# Editing a minibinder against a Stenotrophomonas sigma 54 modulation protein

The target is the sigma 54 modulation protein / S30EA ribosomal protein from Stenotrophomonas.

Target sequence: MSTSRLPRIVGFDVPRLHQQVDATADEAITALLDQAPDEQWTGRFLQHCATLASQLSLAEVRVEGTRIAFHGSIADARALADAVIALVNRLNDQLMQEGNQLAGEE

Starting binder sequence: SSESEEELRRILRKASGYLEAIPIEGKPGRFLVKFEPNVDKESLRETLRELKEFMRRNRGTPSAEFAEDVYLRIRRYLRIFEGVSEEELQ

Predicted starting complex, target first:
């Protein structure tokens, strides 16, 4: 029912430290969102992202505020970035379609 | 100085279509650099050249220290996302 905006990726930030120091968010490739997602969005994103994380051998994916951190040995950062943008767009399309269907069924 | 700060702001404003330095809340003096998803490699190389010249001219100022941090972030982006070798970045 809500028409609130869905988060979209607006950019990326890069690791500032080498991974051998620790596994904090500062040492991850980070996707940046235009707004903080709600719990429903986050749950669905992480569910879909689990397959991607396995395929790319990512150690961990975390969503905190407007940031999605990807930890691990990332062999192809461009492929990861493209896949994550596509995932977010598909998720948002799905959520908009579900919201339109609920409004139409009244 | 305020003159150095204004020059750096012009460089970063020119680059604002493809990157942005964003302060981190709760961490004074810390920032992240947002790279637009499809930022063009040559645009980043131009910003690198501008920042390098700025640092040379403003050595020892706080603005040169900030410029260096942004400069290093752009270099890392080019290495990680664009496959630019360290040799090509010299």

Every structure and outcome here reflects a computed view of the interface, not a laboratory measurement.

## K34V+R76H+Y77D

Q: Binder Lys34 touches target Val10, Gly11 and Leu32. Binder Arg76 lies against target Val14 and Pro15, and binder Tyr77 hydrogen-bonds to target Arg78. Is K34V+R76H+Y77D expected to enhance or reduce affinity?

A: It is expected to reduce it greatly, so the start remains the working design. No reliable pose emerges. Three shorter side chains may cover too little of the target.

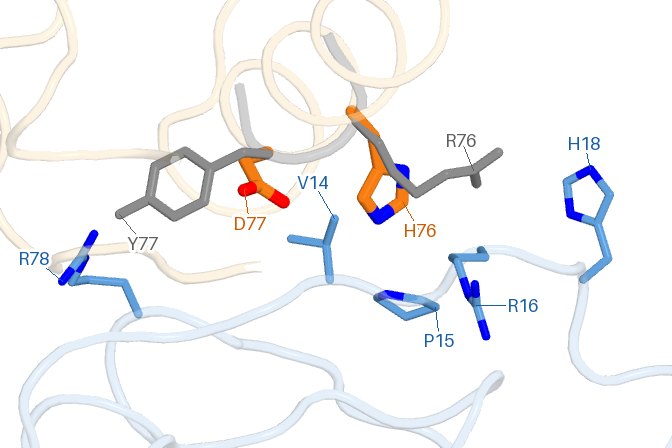
R76H+Y77D overlaid on the earlier pose near target Val14, Pro15 and Arg78, with old side chains gray, new ones orange and target residues blue. Only one of the repeated predictions is pictured each time, with dashes for its possible hydrogen bonds; the text follows the consensus of the predictions, so the two can differ.

## L32F+P37Y+E82R

Q: Binder Leu32 touches target Asp13 and Leu32, binder Pro37 meets target Val10 and Gly11, and binder Glu82 forms a salt bridge with target Arg78. Is L32F+P37Y+E82R a gain, loss or wash?

A: A large predicted loss, with the binder's placement uncertain. Crowding by the new rings or repulsion from target Arg78 could contribute.

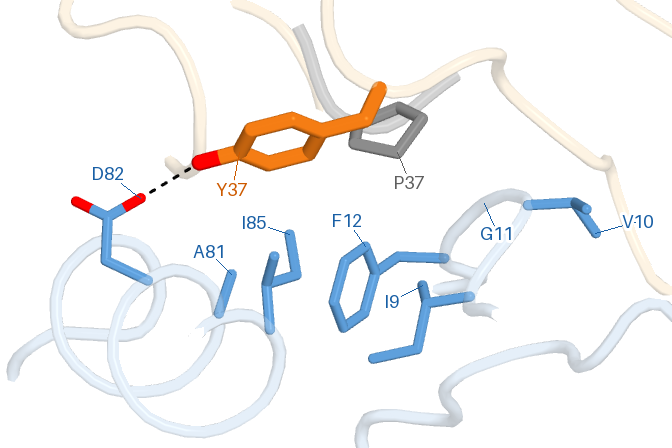
P37Y near target Val10, Gly11, Phe12 and Ile85.

## F35N

Q: Binder Phe35, on the second strand, shares a backbone hydrogen bond with target Phe12 and rests against target Val14. Is F35N bad news for binding?

A: Yes, very bad news in the prediction, which finds no convincing complex. Asparagine could make the same backbone bond, so losing the hydrophobic ring is the likelier cause.

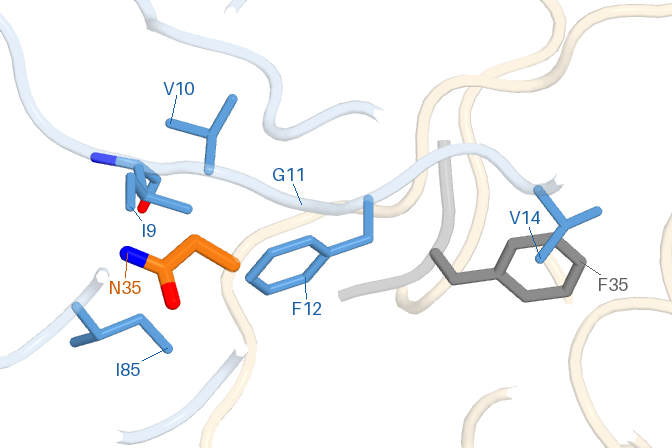
F35N overlaid on the earlier pose near target Phe12 and Val14.

## F31M+Y77K+E82S

Q: Binder Phe31 grazes target Arg16, while binder Tyr77 and Glu82 both engage target Arg78. Is F31M+Y77K+E82S expected to increase affinity?

A: No, a large decrease is expected, and the pose is unresolved. Removing an acid and adding a positive charge near target Arg78 may turn attraction into repulsion.

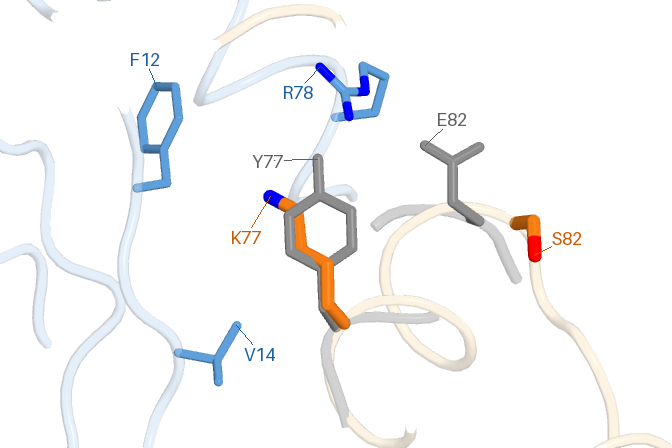
Y77K+E82S overlaid on the earlier pose near target Phe12, Val14 and Arg78.

## R73A

Q: Binder Arg73, on the third helix, forms a salt bridge with target Asp13 and touches target Val14 and the like-charged Arg16. Is the R73A variant tighter or looser than the working design?

A: Looser, as modelled. Alanine only brushes target Val14. Binder Arg76 gains contact with target Arg16, but several contacts vanish, including binder Val33's backbone bond to target Asp13. The lost salt bridge probably outweighs any relief from repulsion.

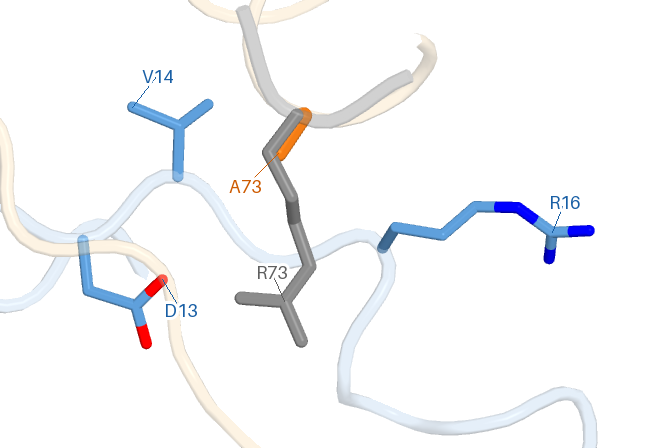
R73A near target Asp13, Val14 and Arg16.

## I24L

Q: Binder Ile24, in a loop, just reaches target Arg16. Should I24L enhance or reduce affinity?

A: It is expected to do neither, and is not kept. Leucine makes no lasting target contact, and binder Phe35 and Ile80 lose contact with target Val14 and Pro15, respectively. A similar side chain seems tolerable at this peripheral spot.

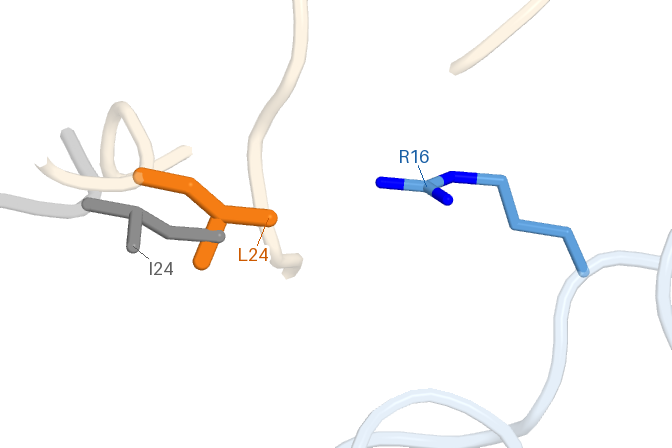
I24L near target Arg16.

## I24D+F31D+Y77M

Q: Binder Ile24 and Phe31 skim target Arg16, and binder Tyr77 contacts target Val14 and Arg78. A quick check on I24D+F31D+Y77M: gain, loss or wash?

A: A heavy computed loss, with no dependable pose. Acids might seem suited to target Arg16, but these replace hydrophobic residues that may support the binder's fold. Methionine also lacks tyrosine's hydroxyl.

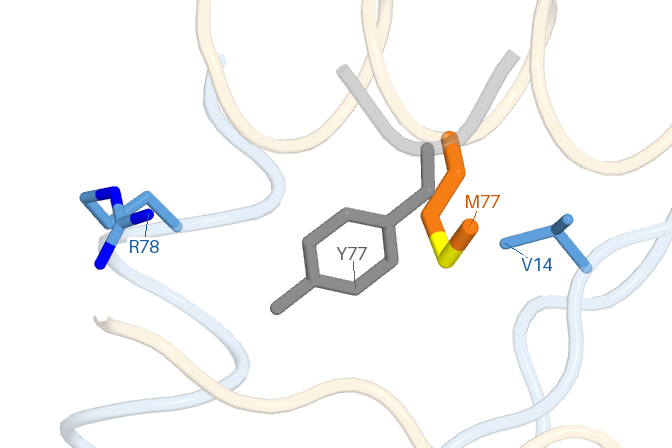
Y77M near target Val14 and Arg78.

## V33K

Q: Binder Val33, on the second strand, hydrogen-bonds through its backbone to target Asp13. Does V33K spell trouble for binding?

A: Yes, serious trouble is predicted, and the binder cannot be placed reliably. The backbone contact alone does not explain this. Valine favors strands and may hold this one in shape.

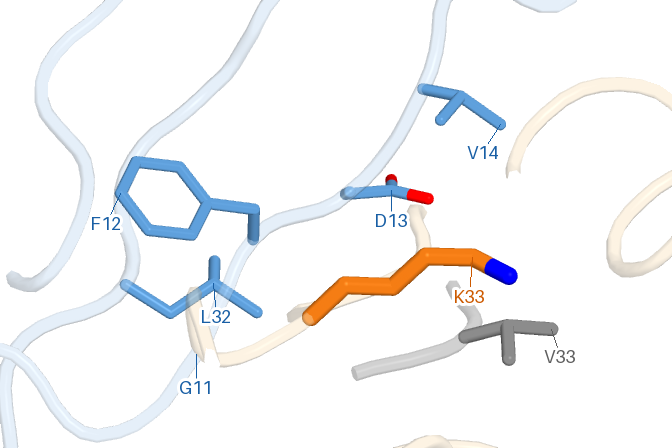
V33K overlaid on the earlier pose near target Phe12 and Asp13.

## R30E+F35Y+F81W

Q: Binder Arg30 grazes target Arg16, and binder Phe35 meets target Phe12 and Val14. Binder Phe81 nestles among target Phe12, Val14, Ile29, Ala77, Arg78 and Ala81. Should R30E+F35Y+F81W raise affinity?

A: No, a steep fall is expected, with no clear docking arrangement. The larger, more polar aromatics may fit poorly where the phenylalanines sit, though no edit is isolated.

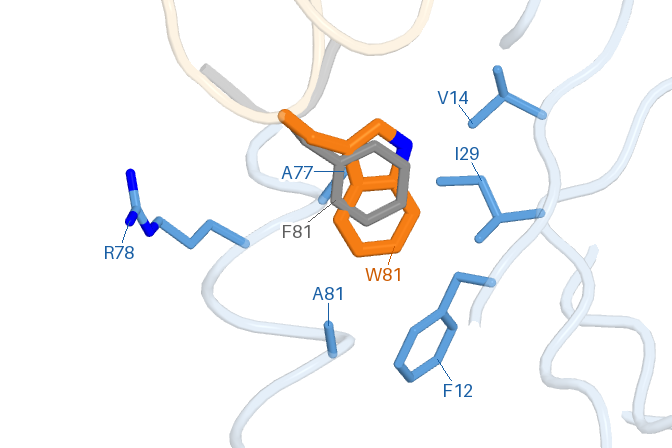
F81W near target Phe12, Val14, Ile29 and Ala81.

## F35H

Q: Binder Phe35 pairs with target Phe12's backbone and leans on target Val14. Does F35H bind more tightly or loosely than the working design?

A: Far more loosely, by prediction, and its pose is doubtful. Histidine keeps a ring yet fares like asparagine, suggesting that this position needs hydrophobicity.

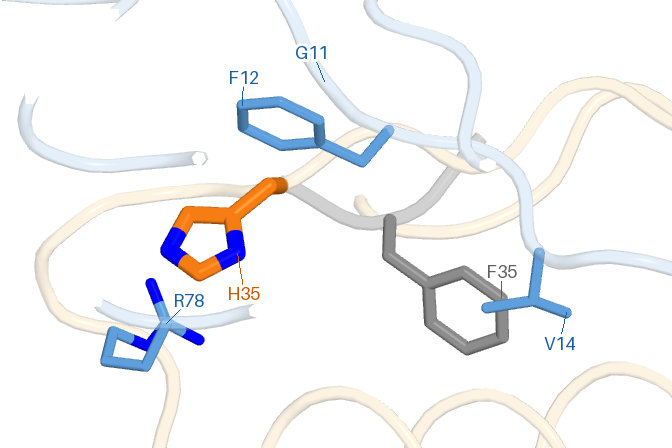
F35H overlaid on the earlier pose near target Phe12 and Val14.

## R73Y+R76Y+F81M

Q: Binder Arg73 pairs with target Asp13, binder Arg76 bonds to target Pro15's backbone, and binder Phe81 covers the patch around target Phe12. Is R73Y+R76Y+F81M expected to be affinity-enhancing or affinity-reducing?

A: It is expected to be strongly reducing. No trustworthy pose appears, perhaps because the helix loses a salt bridge and a well-fitted ring together.

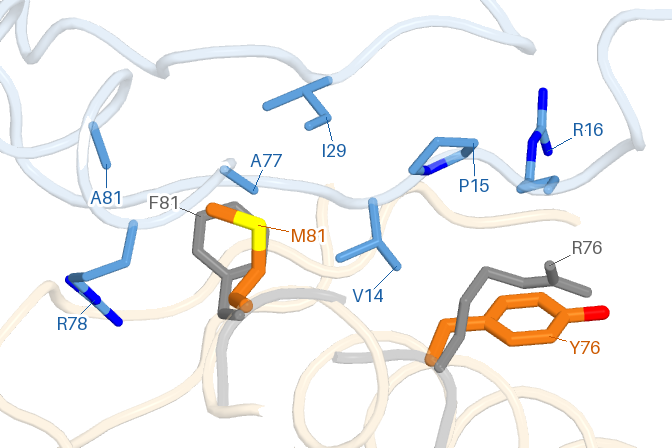
R76Y+F81M overlaid on the earlier pose near target Val14, Pro15 and Ile29.

## E82Y

Q: Binder Glu82, on the third helix, makes a salt bridge with target Arg78. Is E82Y a gain, loss or wash?

A: A predicted gain, and this becomes the working design. Tyrosine both hydrogen-bonds to target Arg78 and lies against it, which may suit arginine's broad surface better than charge alone. Binder Phe35 and Pro37 now touch target Phe12, and binder Arg79 pairs with target Glu27. In exchange, binder Phe35 leaves target Val14, and binder Arg76 and Tyr77 lose their hydrogen bonds to target Pro15 and Arg78.

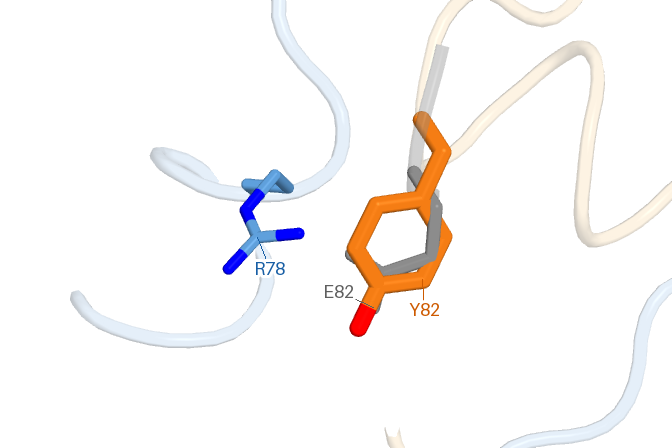
E82Y near target Arg78.

## L32N+R76E+Y77V

Q: Binder Leu32 touches target Leu32, binder Arg76 spans target Val14 to Arg16, and binder Tyr77 meets target Val14. Is L32N+R76E+Y77V bad news for binding?

A: Yes, predicted binding is much weaker, with no settled pose. Glutamate could attract target Arg16, but lost nonpolar packing may matter more.

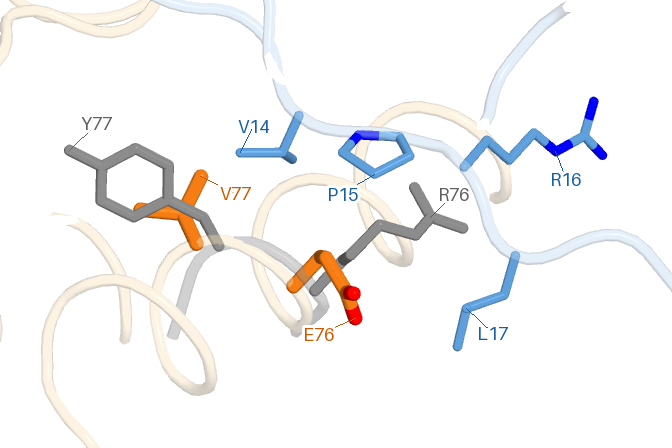
R76E+Y77V near target Val14, Pro15 and Arg16.

## K27R+V33L+F35L

Q: Binder Lys27, in a loop, has no stable target contact. Binder Val33 and Phe35 bond through their backbones to target Asp13 and Phe12, and the two phenylalanines also pack together. Is K27R+V33L+F35L expected to increase affinity?

A: No, a large decrease is expected. Both backbone bonds survive, and contacts form with target Arg16 and Arg67. However, binder positions 35, 37 and 73 lose packing against target Phe12, Ile85 and Val14, respectively. Strand pairing apparently needs well-fitted side chains too.

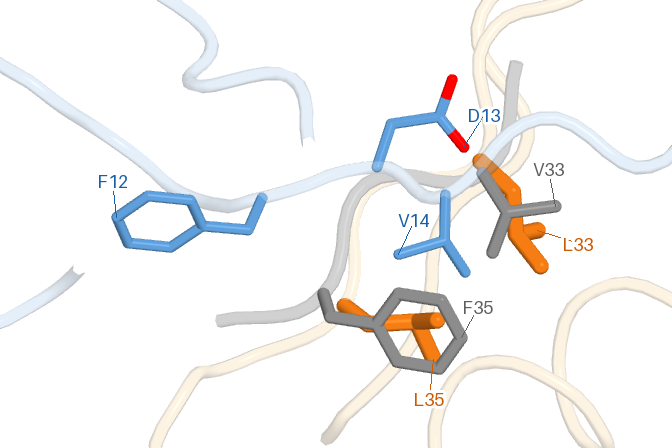
V33L+F35L near target Phe12, Asp13 and Val14.

## K27E+R73K+R76W

Q: Binder Lys27 has no regular target partner, binder Arg73 contacts target Asp13 and Val14, and binder Arg76 lies along target Val14, Pro15 and the like-charged Arg16. Is K27E+R73K+R76W tighter or looser than the working design?

A: Tighter, as modelled, and all three edits carry forward. Binder Glu27 remains unengaged, while binder Lys73 keeps the salt bridge to target Asp13 and touches target Arg16. Binder Trp76 covers target Val14, Pro15, Leu17 and Ile29, although binder Phe81 leaves that isoleucine and binder Arg79 loses its salt bridge. Broader hydrophobic contact and less repulsion plausibly help, but the credit belongs to the set.

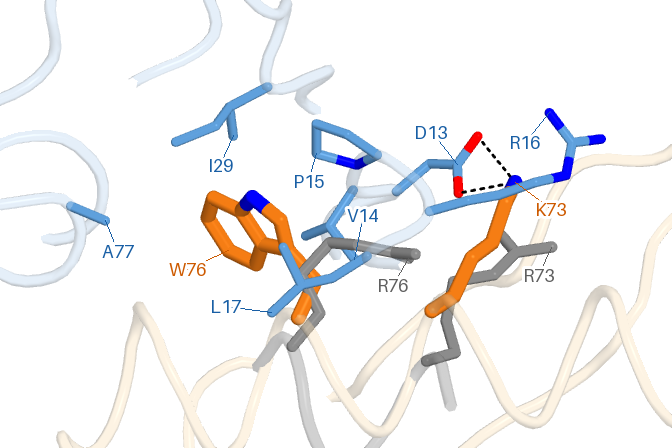
R73K+R76W near target Asp13, Val14, Pro15, Leu17 and Ile29.

## I24G+V33A+K73R

Q: Binder Ile24 brushes target Arg67, while binder Val33's backbone and Lys73's charge both engage target Asp13. Should I24G+V33A+K73R enhance or reduce affinity?

A: It is expected to reduce it sharply. Binder Gly24 makes no lasting contact, binder Ala33 loses the backbone bond, and binder Tyr82 stops packing against target Arg78. Arginine keeps the salt bridge, so the two smaller residues are likelier causes, perhaps by loosening the fold.

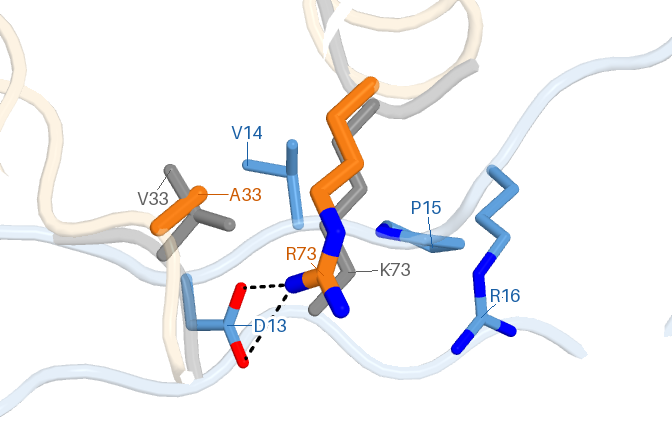
V33A+K73R near target Asp13, Val14 and Arg16.

## What this target wants

The best design carries K27E+R73K+R76W+E82Y and is predicted to bind far better than the start, with a confidently modelled interface.

Final sequence: SSESEEELRRILRKASGYLEAIPIEGEPGRFLVKFEPNVDKESLRETLRELKEFMRRNRGTPSAEFAEDVYLKIRWYLRIFYGVSEEELQ

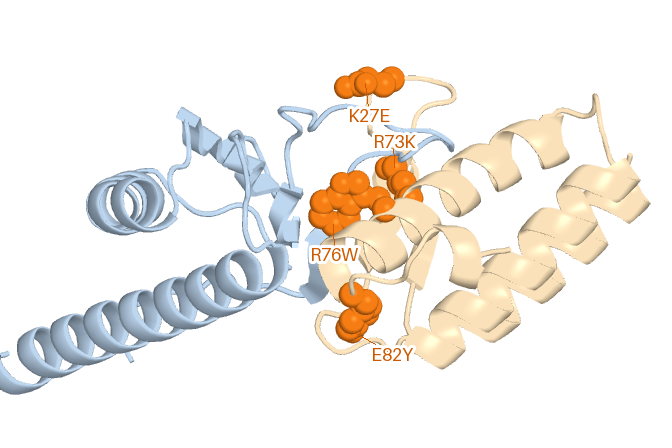
The final complex, with the target pale blue, the binder pale orange and side chains that differ from the start as orange spheres.

The predictions favor a binder strand bonded to target Phe12 and Asp13, with valine at binder position 33 and phenylalanine at 35. On the binder's third helix, they favor a positive charge at 73 for target Asp13 and tyrosine at 82 for target Arg78. Binder Trp76, Tyr77 and Phe81 appear to suit the nonpolar surface around target Val14, Leu17 and Ala81, though that evidence comes only from combined edits.

They disfavor polar replacements at binder position 35, lysine at 33 and alanine at 73. Less directly, they also argue against resizing the strand's hydrophobic side chains or placing positive charge beside target Arg78.